Student: What is the target?

Tutor: A putative secreted zinc-dependent protease from Gynuella sunshinyii, possibly just one domain of it. The site spans a short helix, a neighbouring strand and nearby loops, and the binder is a nanobody.

Student: Here is the target sequence: MLFCICLASVSANAEVIVNESYDYYRVYAERKGELLDFLNVFSPIQTDGKVFHGNTSHYINWDFQWETQDEQCLITAITVTADITFTLPEIYTFSDEVSAIWNQWYPKLVAHENTHADYAIQTAREIEQSIRDLPSYPDCDQLRAEVHTVAEQRMNRLNQMNKEYDLQTNHGETEGAWLKSYL

And the starting nanobody: QVQLVETGGGLVQAGGSLRLSCAASGNTSSILMMGWYRQAPGKQRELVAAIYVPGYTEYADSVQGRFTISRDNAKNAVYLQMNSLTPEDTAVYFCNAKSPYPDDDYGVDQYWGQGTQVTVSS

Predicted starting complex, target first:
């Protein structure tokens, strides 16, 4: 008679929290011919001497708990929080012409910025999984260091993905996210 | 191409008022925004108030209701009326102007004054 001993493992409590917020700036324009110039002047978004019309920023934080069990240190809880802020324009106009142009363009700008947000959310989920997949360690200081190592590797990849996406799309131009394409 | 000249800074007691002036000269016809920024020691420069063509205004939360920006189009000048001043308003105040950069659909020229010191004593 064979006896099978099933080892019960303690699963880490894990969650990924996504918080999205919006930081709108106002744009006032009444004519097609002034819309781009006004958008550029009203925008708070400048990078490398160029004005951009949308921005996605992220702050990803990982919190974890550990315990010593059988002289091994292991993760018992993980919370990864992604705080995402969109900076986007909001149009104020009485012009049907300006409204029509905005309604064609604006969803494409938003879609471009949502891709950046999706990368950040995916990265937060990958960080949670990478931390959950860590083995136990005899030294809890080593466990803590490994948590930050795997999380920081994912953050570096996120920064590269965002940079490559903007290079490949020319900051969304190839996706219709540039207002000039509708003027 | 655009020069900005500030006047009106100085020392004032808490609860007092000051009026800053900024006159633009040079190629001013393309200016779409004028405003005021301030920088306190050890802090980043922050927007205080702005006025845009065709006349819309914007204020930092910390100054809303106490400060008023206005424009004199004939003089290409903007003014900042600062009332109910507190020591936290102590800073160098910079006039700023923005215009579209010629031949760049996504470029903006910014112009800055030299700054004027505002000191509010208790």
């Amino acid at each position: 008679m064979l006896f099978c001993i099933c080892l019960a493992s303690v699963s880490a409590n894990a969650e990924v929290i996504v918080n999205e917020s919006y930081d709108y700036y106002r744009v006032y324009a009444e004519r097609k011919g002034e819309l781009l110039d006004f958008l550029n002047v009203f925008s708070p978004i400048q990078t490398d001497g160029k004005v951009f019309h949308g921005n996605t920023s992220h702050y990803i934080n990982w919190d974890f708990q550990w315990e010593t069990q059988d002289e091994q240190c292991l993760i018992t809880a993980i919370t990864v929080t992604a705080d995402i802020t969109f900076t986007l324009p909001e149009i104020y106009t009485f012009s049907d012409e300006v409204s029509a142009i905005w309604n064609q363009w604006y969803p494409k700008l938003v879609a471009h910025e949502n891709t950046h947000a999706d990368y950040a959310i995916q990265t937060a989920r990958e960080i949670e999984q990478s931390i959950r997949d860590l083995p136990s360690y005899p030294d809890c200081d080593q466990l803590r260091a490994e948590v930050h190592t795997v999380a920081e590797q994912r953050m570096n990849r996120l920064n590269q993905m965002n940079k490559e996406y903007d290079l490949q799309t020319n900051h969304g131009e190839t996706e219709g996210a540039w207002l000039k394409s509708y003027l | 191409q655009v020069q900005l000249v500030e006047t009106g800074g100085g020392l004032v007691q808490a609860g007092g008022s000051l009026r800053l002036s900024c006159a633009a000269s040079g190629n001013t016809s393309s200016i779409l925004m004028m405003g005021w920024y301030r920088q306190a020691p050890g802090k980043q420069r922050e927007l205080v108030a702005a006025i845009y063509v065709p006349g819309y205004t914007e204020y930092a939360d910390s100054v809303q209701g106490r400060f008023t920006i206005s424009r004199d189009n004939a003089k290409n000048a903007v003014y900042l009326q600062m009332n109910s001043l507190t020591p936290e308003d102590t800073a160098v105040y910079f006039c700023n102007a923005k215009s579209p950069y010629p031949d760049d659909d996504y470029g903006v020229d910014q112009y800055w004054g030299q700054g004027t010191q505002v000191t509010v004593s208790s």

Tutor: Numbering runs sequentially along each chain, with no antibody scheme. All the structures and all the changes in binding are computed estimates, not measurements. Each mutant is built on, and compared with, the best design so far, the current lead.

Student: Nanobody P100, in CDR3, rests against target D37. Is P100L predicted to be deleterious to binding?

Tutor: Yes, deleterious. The mutant has no reliable docked structure. Proline restricts the backbone, so it may hold the loop in a shape that leucine cannot maintain.

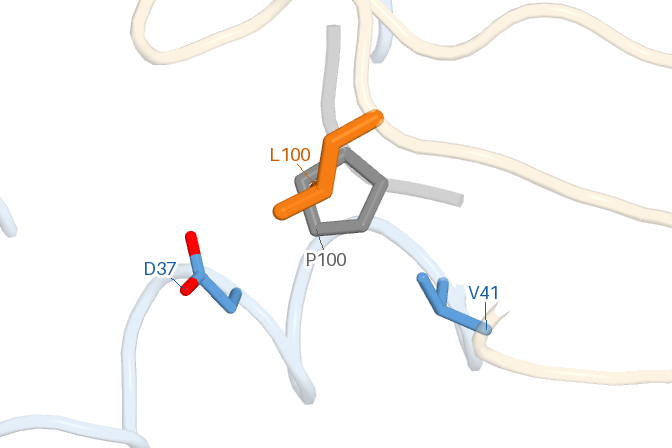
P100L near target D37 and V41, with the old side chain gray, the new one orange and target residues blue. Only one of the repeated predictions is pictured each time, with dashes for its possible hydrogen bonds; a bond that most other predictions lack is treated as absent in the text.

Student: V53, in CDR2, grazes target F38 and F42. Can V53R be regarded as beneficial?

Tutor: No, it is predicted to be detrimental, and the binder's placement becomes uncertain. A long, charged side chain probably sits poorly beside two phenylalanines.

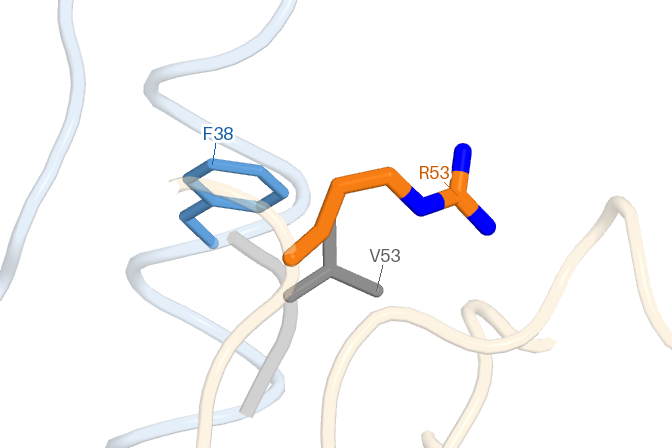
V53R beside target F38.

Student: In CDR3, S99 brushes target V41 and D104 forms a salt bridge with target K50. Would S99I with D104L disrupt binding?

Tutor: Yes, predicted binding is disrupted, and no dependable complex emerges. Crowding at 99 or the missing charge at 104 could be responsible.

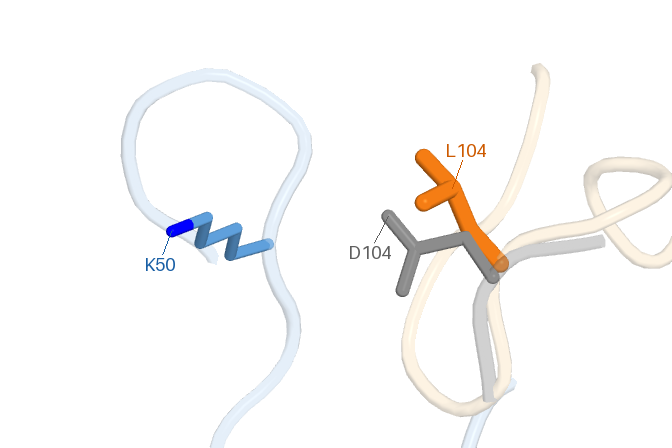
D104L, one of the two swaps, with target K50.

Student: In CDR2, Y52 lies against target V41 and F42, and Y56 against target Y28. Is Y52Q with Y56F likely to harm binding?

Tutor: No, likely beneficial, and this becomes the current lead. Q52 keeps F42 and hydrogen-bonds to the backbone of target R26, while F56 meets target R26, Y28 and Y92. Binder M33 gains target F42, and binder L32 loses target D37. Shedding its hydroxyl may let ring 56 settle deeper, but neither swap can be credited alone.

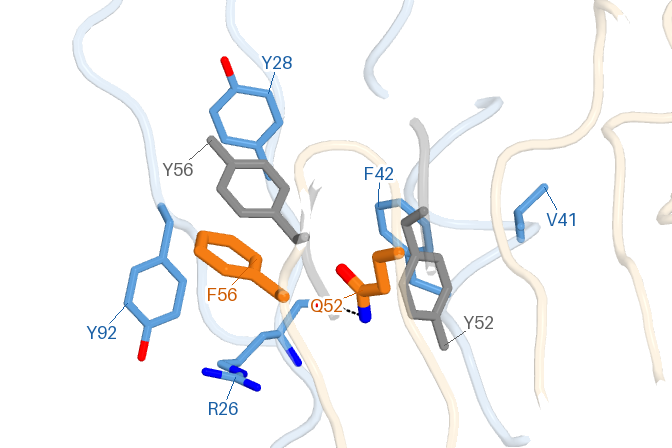
Y52Q and Y56F among target R26, Y28, V41, F42 and Y92.

Student: T57 has a backbone hydrogen bond with target R26, and CDR3's V108 touches target N40 and V51. Is T57S with V108A deleterious?

Tutor: Yes, in the prediction, which gives no trustworthy binding arrangement. Both swaps remove carbon, perhaps loosening the fit, though their effects cannot be separated.

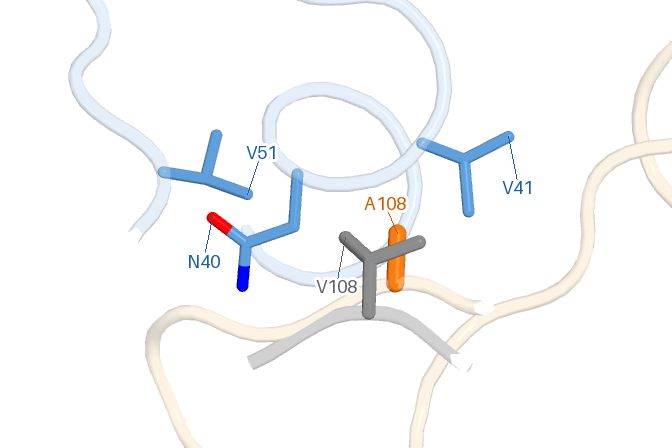
V108A, one of the two swaps, near target N40, V41 and V51.

Student: L32, in CDR1, nestles against target F38 and V41. Can L32N be considered beneficial?

Tutor: No, it is predicted to be severely detrimental, with no convincing placement. That face of the helix is greasy, and a polar amide would probably give up water there without finding hydrogen-bond partners.

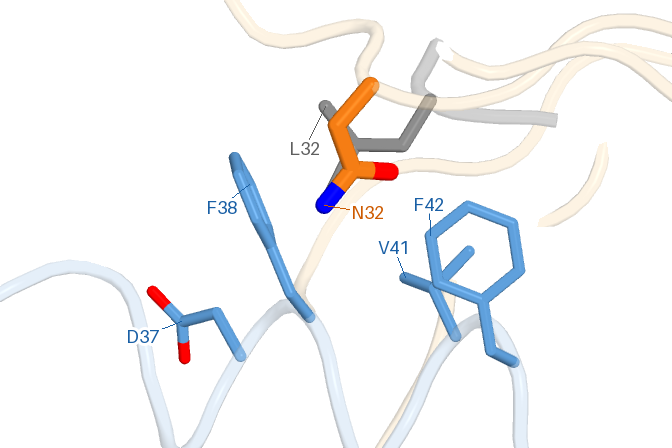
L32N facing target D37, F38, V41 and F42.

Student: Back to S99 and its light touch on target V41. Would S99V alone disrupt binding?

Tutor: Yes, predicted binding is badly disrupted, and the docking is unreliable. Like isoleucine, valine branches next to the backbone, which may crowd this spot or distort CDR3.

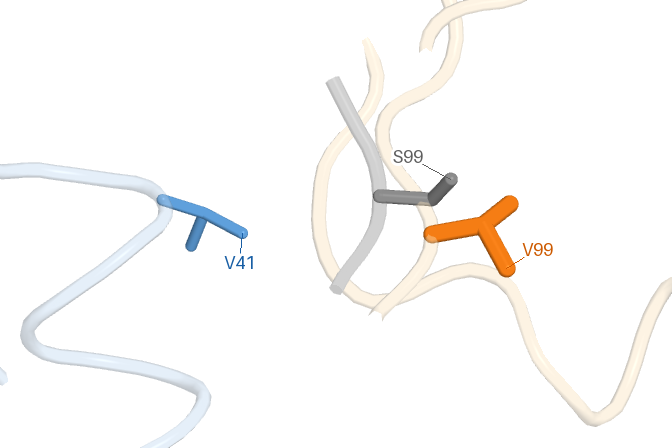
S99V beside target V41.

Student: Is V108F likely to be harmful, given valine's contacts with target N40 and V51?

Tutor: Yes, likely very harmful. No credible complex forms, and I infer that the ring is too large for the space valine fills.

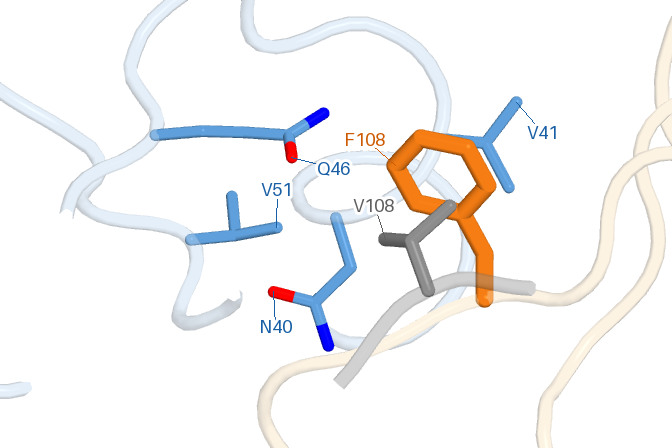
V108F among target N40, V41, Q46 and V51.

Student: Y106, in CDR3, pairs backbone to backbone with target V51 and leans on target H53 and W178. Is Y106E deleterious?

Tutor: Yes, it is predicted to be. The backbone bond survives and E106 touches target K50, but the H53 and W178 contacts vanish. Although binder M33 picks up target V41, Q52 loses its bond to target R26 and P54 leaves target Y28. Glutamate apparently cannot replace the ring's packing.

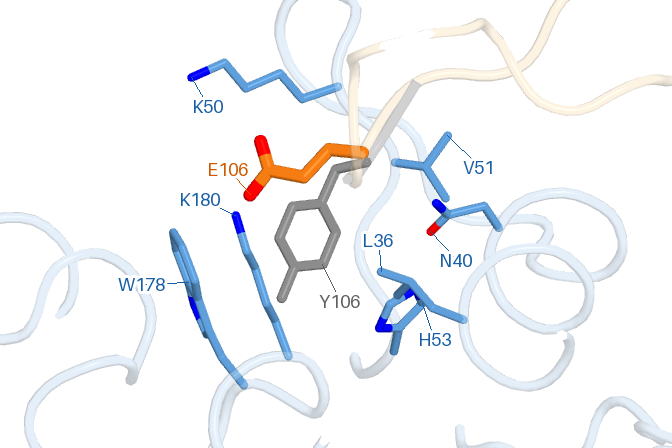
Y106E with target K50, V51, H53, W178 and their neighbours.

Student: Q52 bonds to the backbone of target R26 and touches target F42. Can Q52F be regarded as beneficial?

Tutor: Yes, it is predicted to be beneficial and becomes the current lead. The hydrogen bond goes, but F52 lies against F42, which now also meets binder F56 in place of M33. A cluster of nonpolar rings seems worth more here than that bond.

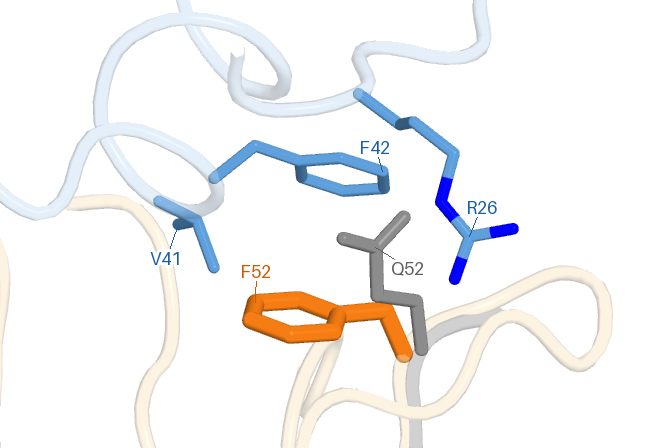
Q52F near target R26, V41 and F42.

Student: E58, in CDR2, makes a salt bridge with target R26. Would E58R disrupt binding?

Tutor: No, it enhances predicted binding, so we carry it forward. The bridge is gone and R58 only skims target Y25, which hardly explains the gain. An exposed salt bridge may be worth little, since water competes for both charges.

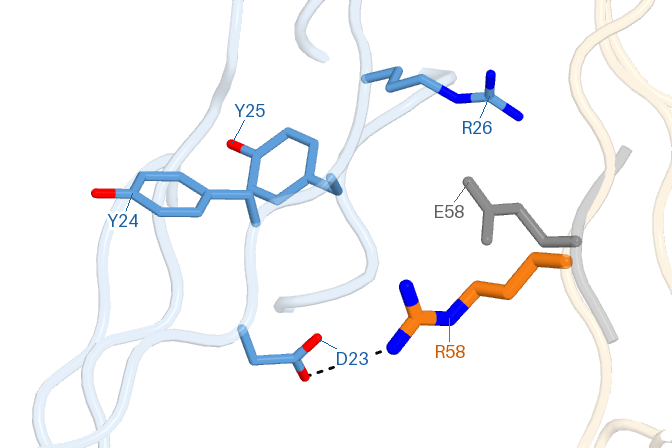
E58R alongside target D23, Y24, Y25 and R26.

Student: Y101, in CDR3, has no lasting contact with the target. Is Y101N likely to be harmful?

Tutor: No, likely beneficial, and it joins the current lead. N101 makes no lasting contact either, so the interface offers no explanation. An effect on loop shape is one possibility.

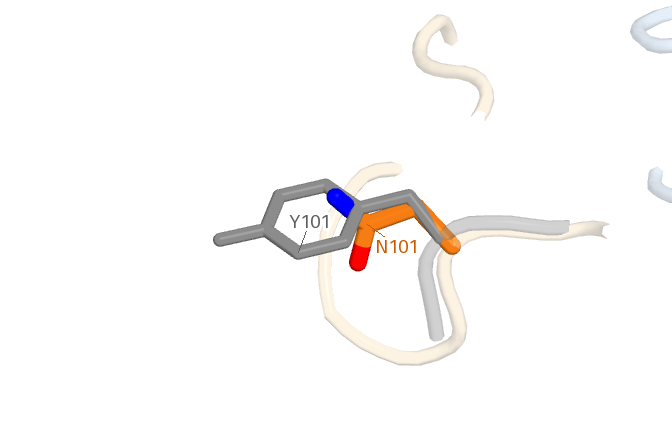
Y101N, with no target residue close enough to draw.

Student: Y106 still has its backbone bond to target V51 and its ring on target W178. Is Y106G deleterious?

Tutor: Yes, the predicted effect is deleterious. G106 scarcely reaches target N40 and V51, and neighbouring binder D105 loses both its contact with target L36 and its backbone bond to N40. Glycine removes the ring and adds flexibility, probably unsettling this stretch.

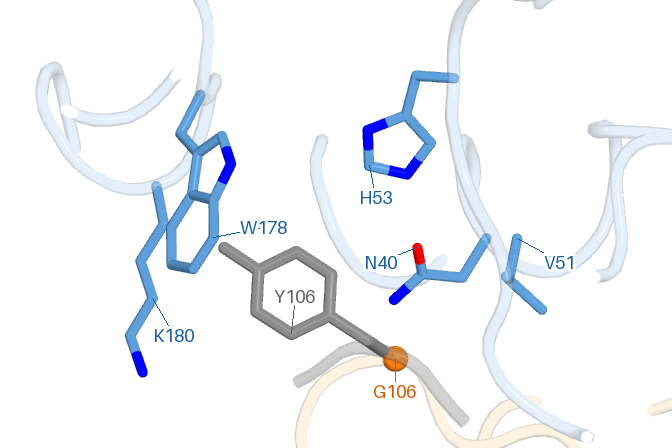
Y106G near target N40, V51, H53, W178 and K180.

Student: D105 touches target L36 and K180, with a salt bridge to K180 and that backbone bond to N40. Can D105Y be counted as beneficial?

Tutor: No, it is predicted to be detrimental. Tyrosine keeps the packing and the backbone bond but cannot form the salt bridge, suggesting that this charge pair does matter.

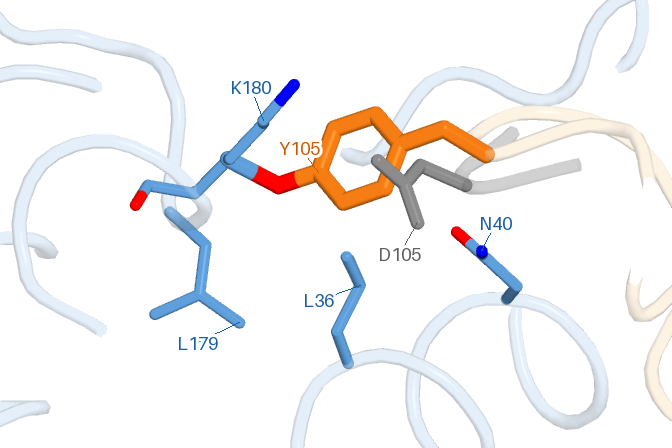
D105Y among target L36, N40, L179 and K180.

Student: Would T57I disrupt binding, given T57's backbone hydrogen bond with target R26?

Tutor: No, predicted binding looks undisturbed, and the current lead keeps threonine. I57 makes the same bond, presumably because it needs no side-chain hydroxyl.

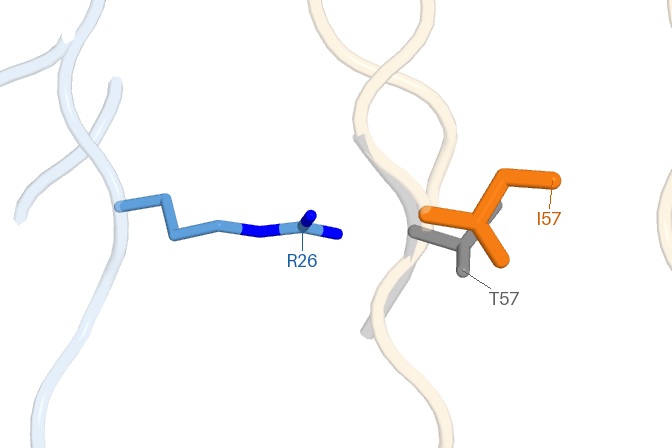
T57I beside target R26.

Student: F56 now contacts target R26, V27, Y28, F42 and Y92, and R58 now hydrogen-bonds to the backbone of F42. Is F56W with R58M likely to be harmful?

Tutor: Yes, likely very harmful. W56 keeps the same neighbours and binder V108 gains target V51, but M58 has no stable contact. The lost bond, a strained fit for the larger ring, or both could be to blame.

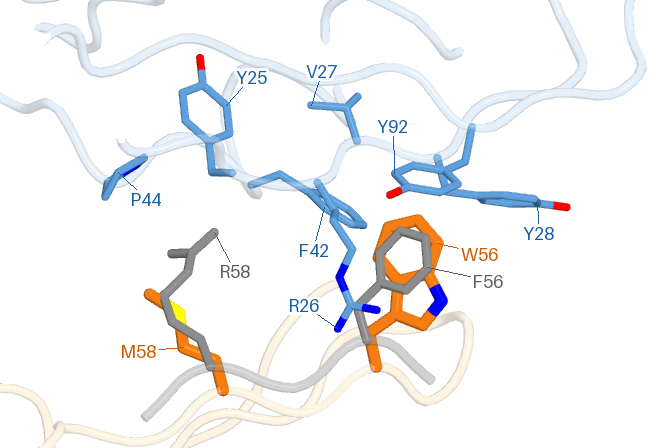
F56W and R58M with target R26, Y28, F42, Y92 and nearby residues.

Student: S99 still just brushes target V41. Is S99G deleterious?

Tutor: No, it is predicted to be neutral, so serine stays. G99 grazes V41 too, though binder P100 loses its own contact there. Together with the valine result, this suggests that smallness matters more than the hydroxyl.

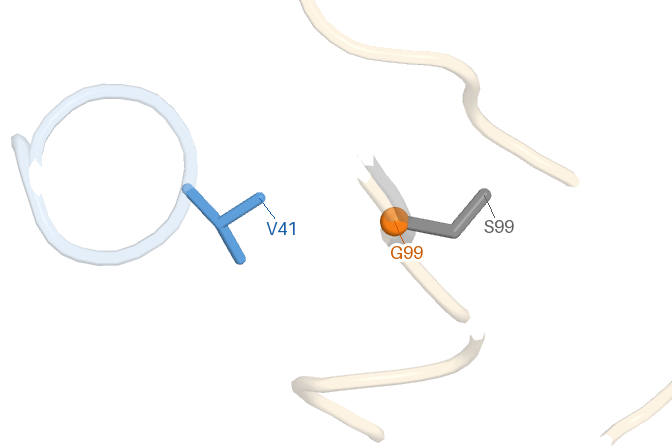
S99G next to target V41.

Student: R58 has its bond to the backbone of target F42. Can returning to glutamate, R58E, be regarded as beneficial?

Tutor: No, it is detrimental in the prediction. The salt bridge with target R26 returns, binder D104 bridges to target K50, and Y106 gains target L36 and a bond to the backbone of target K180. Yet the F42 bond goes, and F56 loses target Y92. Those losses may outweigh the gains, and both comparisons favor arginine over glutamate.

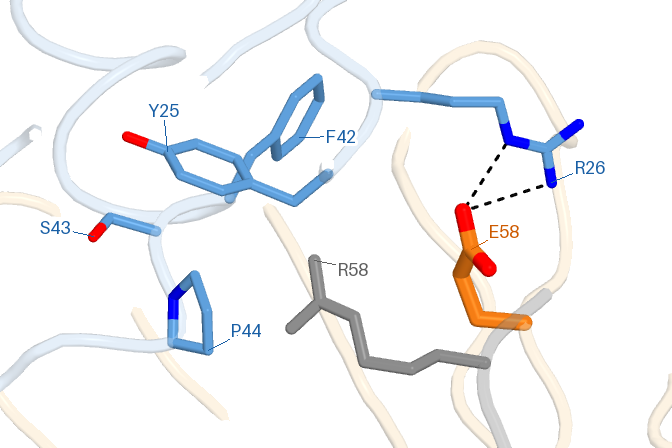
R58E near target Y25, R26, F42, S43 and P44.

Student: Which design is best overall?

Tutor: The one carrying Y52F, reached through glutamine, plus Y56F, E58R and Y101N. It is predicted to bind far better than the start, with a confidently modelled interface.

Its sequence is: QVQLVETGGGLVQAGGSLRLSCAASGNTSSILMMGWYRQAPGKQRELVAAIFVPGFTRYADSVQGRFTISRDNAKNAVYLQMNSLTPEDTAVYFCNAKSPNPDDDYGVDQYWGQGTQVTVSS

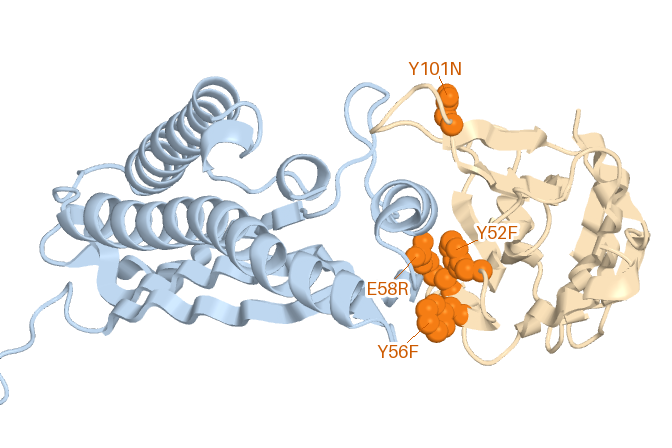
The final complex, target pale blue and binder pale orange, with side chains that differ from the start as orange spheres.

Student: So what does this target want from a binder?

Tutor: The predictions favor nonpolar cover for its helix and the adjoining strand. That means binder L32 on target F38 and V41, binder F52 on target F42, and binder F56 among target R26, V27, Y28, F42 and Y92. Position 57 bonds through its backbone and accepts threonine or isoleucine, while 58 does best with arginine, which reaches the target's backbone.

In CDR3, they favor a small residue at 99, proline at 100, asparagine over tyrosine at 101, and a compact valine at 108. Binder D105 supplies a negative charge for target K180, and Y106 supplies a ring for target W178 and a backbone bond to target V51.

They argue against a polar amide at 32, arginine at 53, branching at 99, bulk at 108, and losing the charge at 105 or the ring at 106. Salt bridges need judging individually, since the one to target K180 appears useful, while the favored design does without those to target R26 and K50.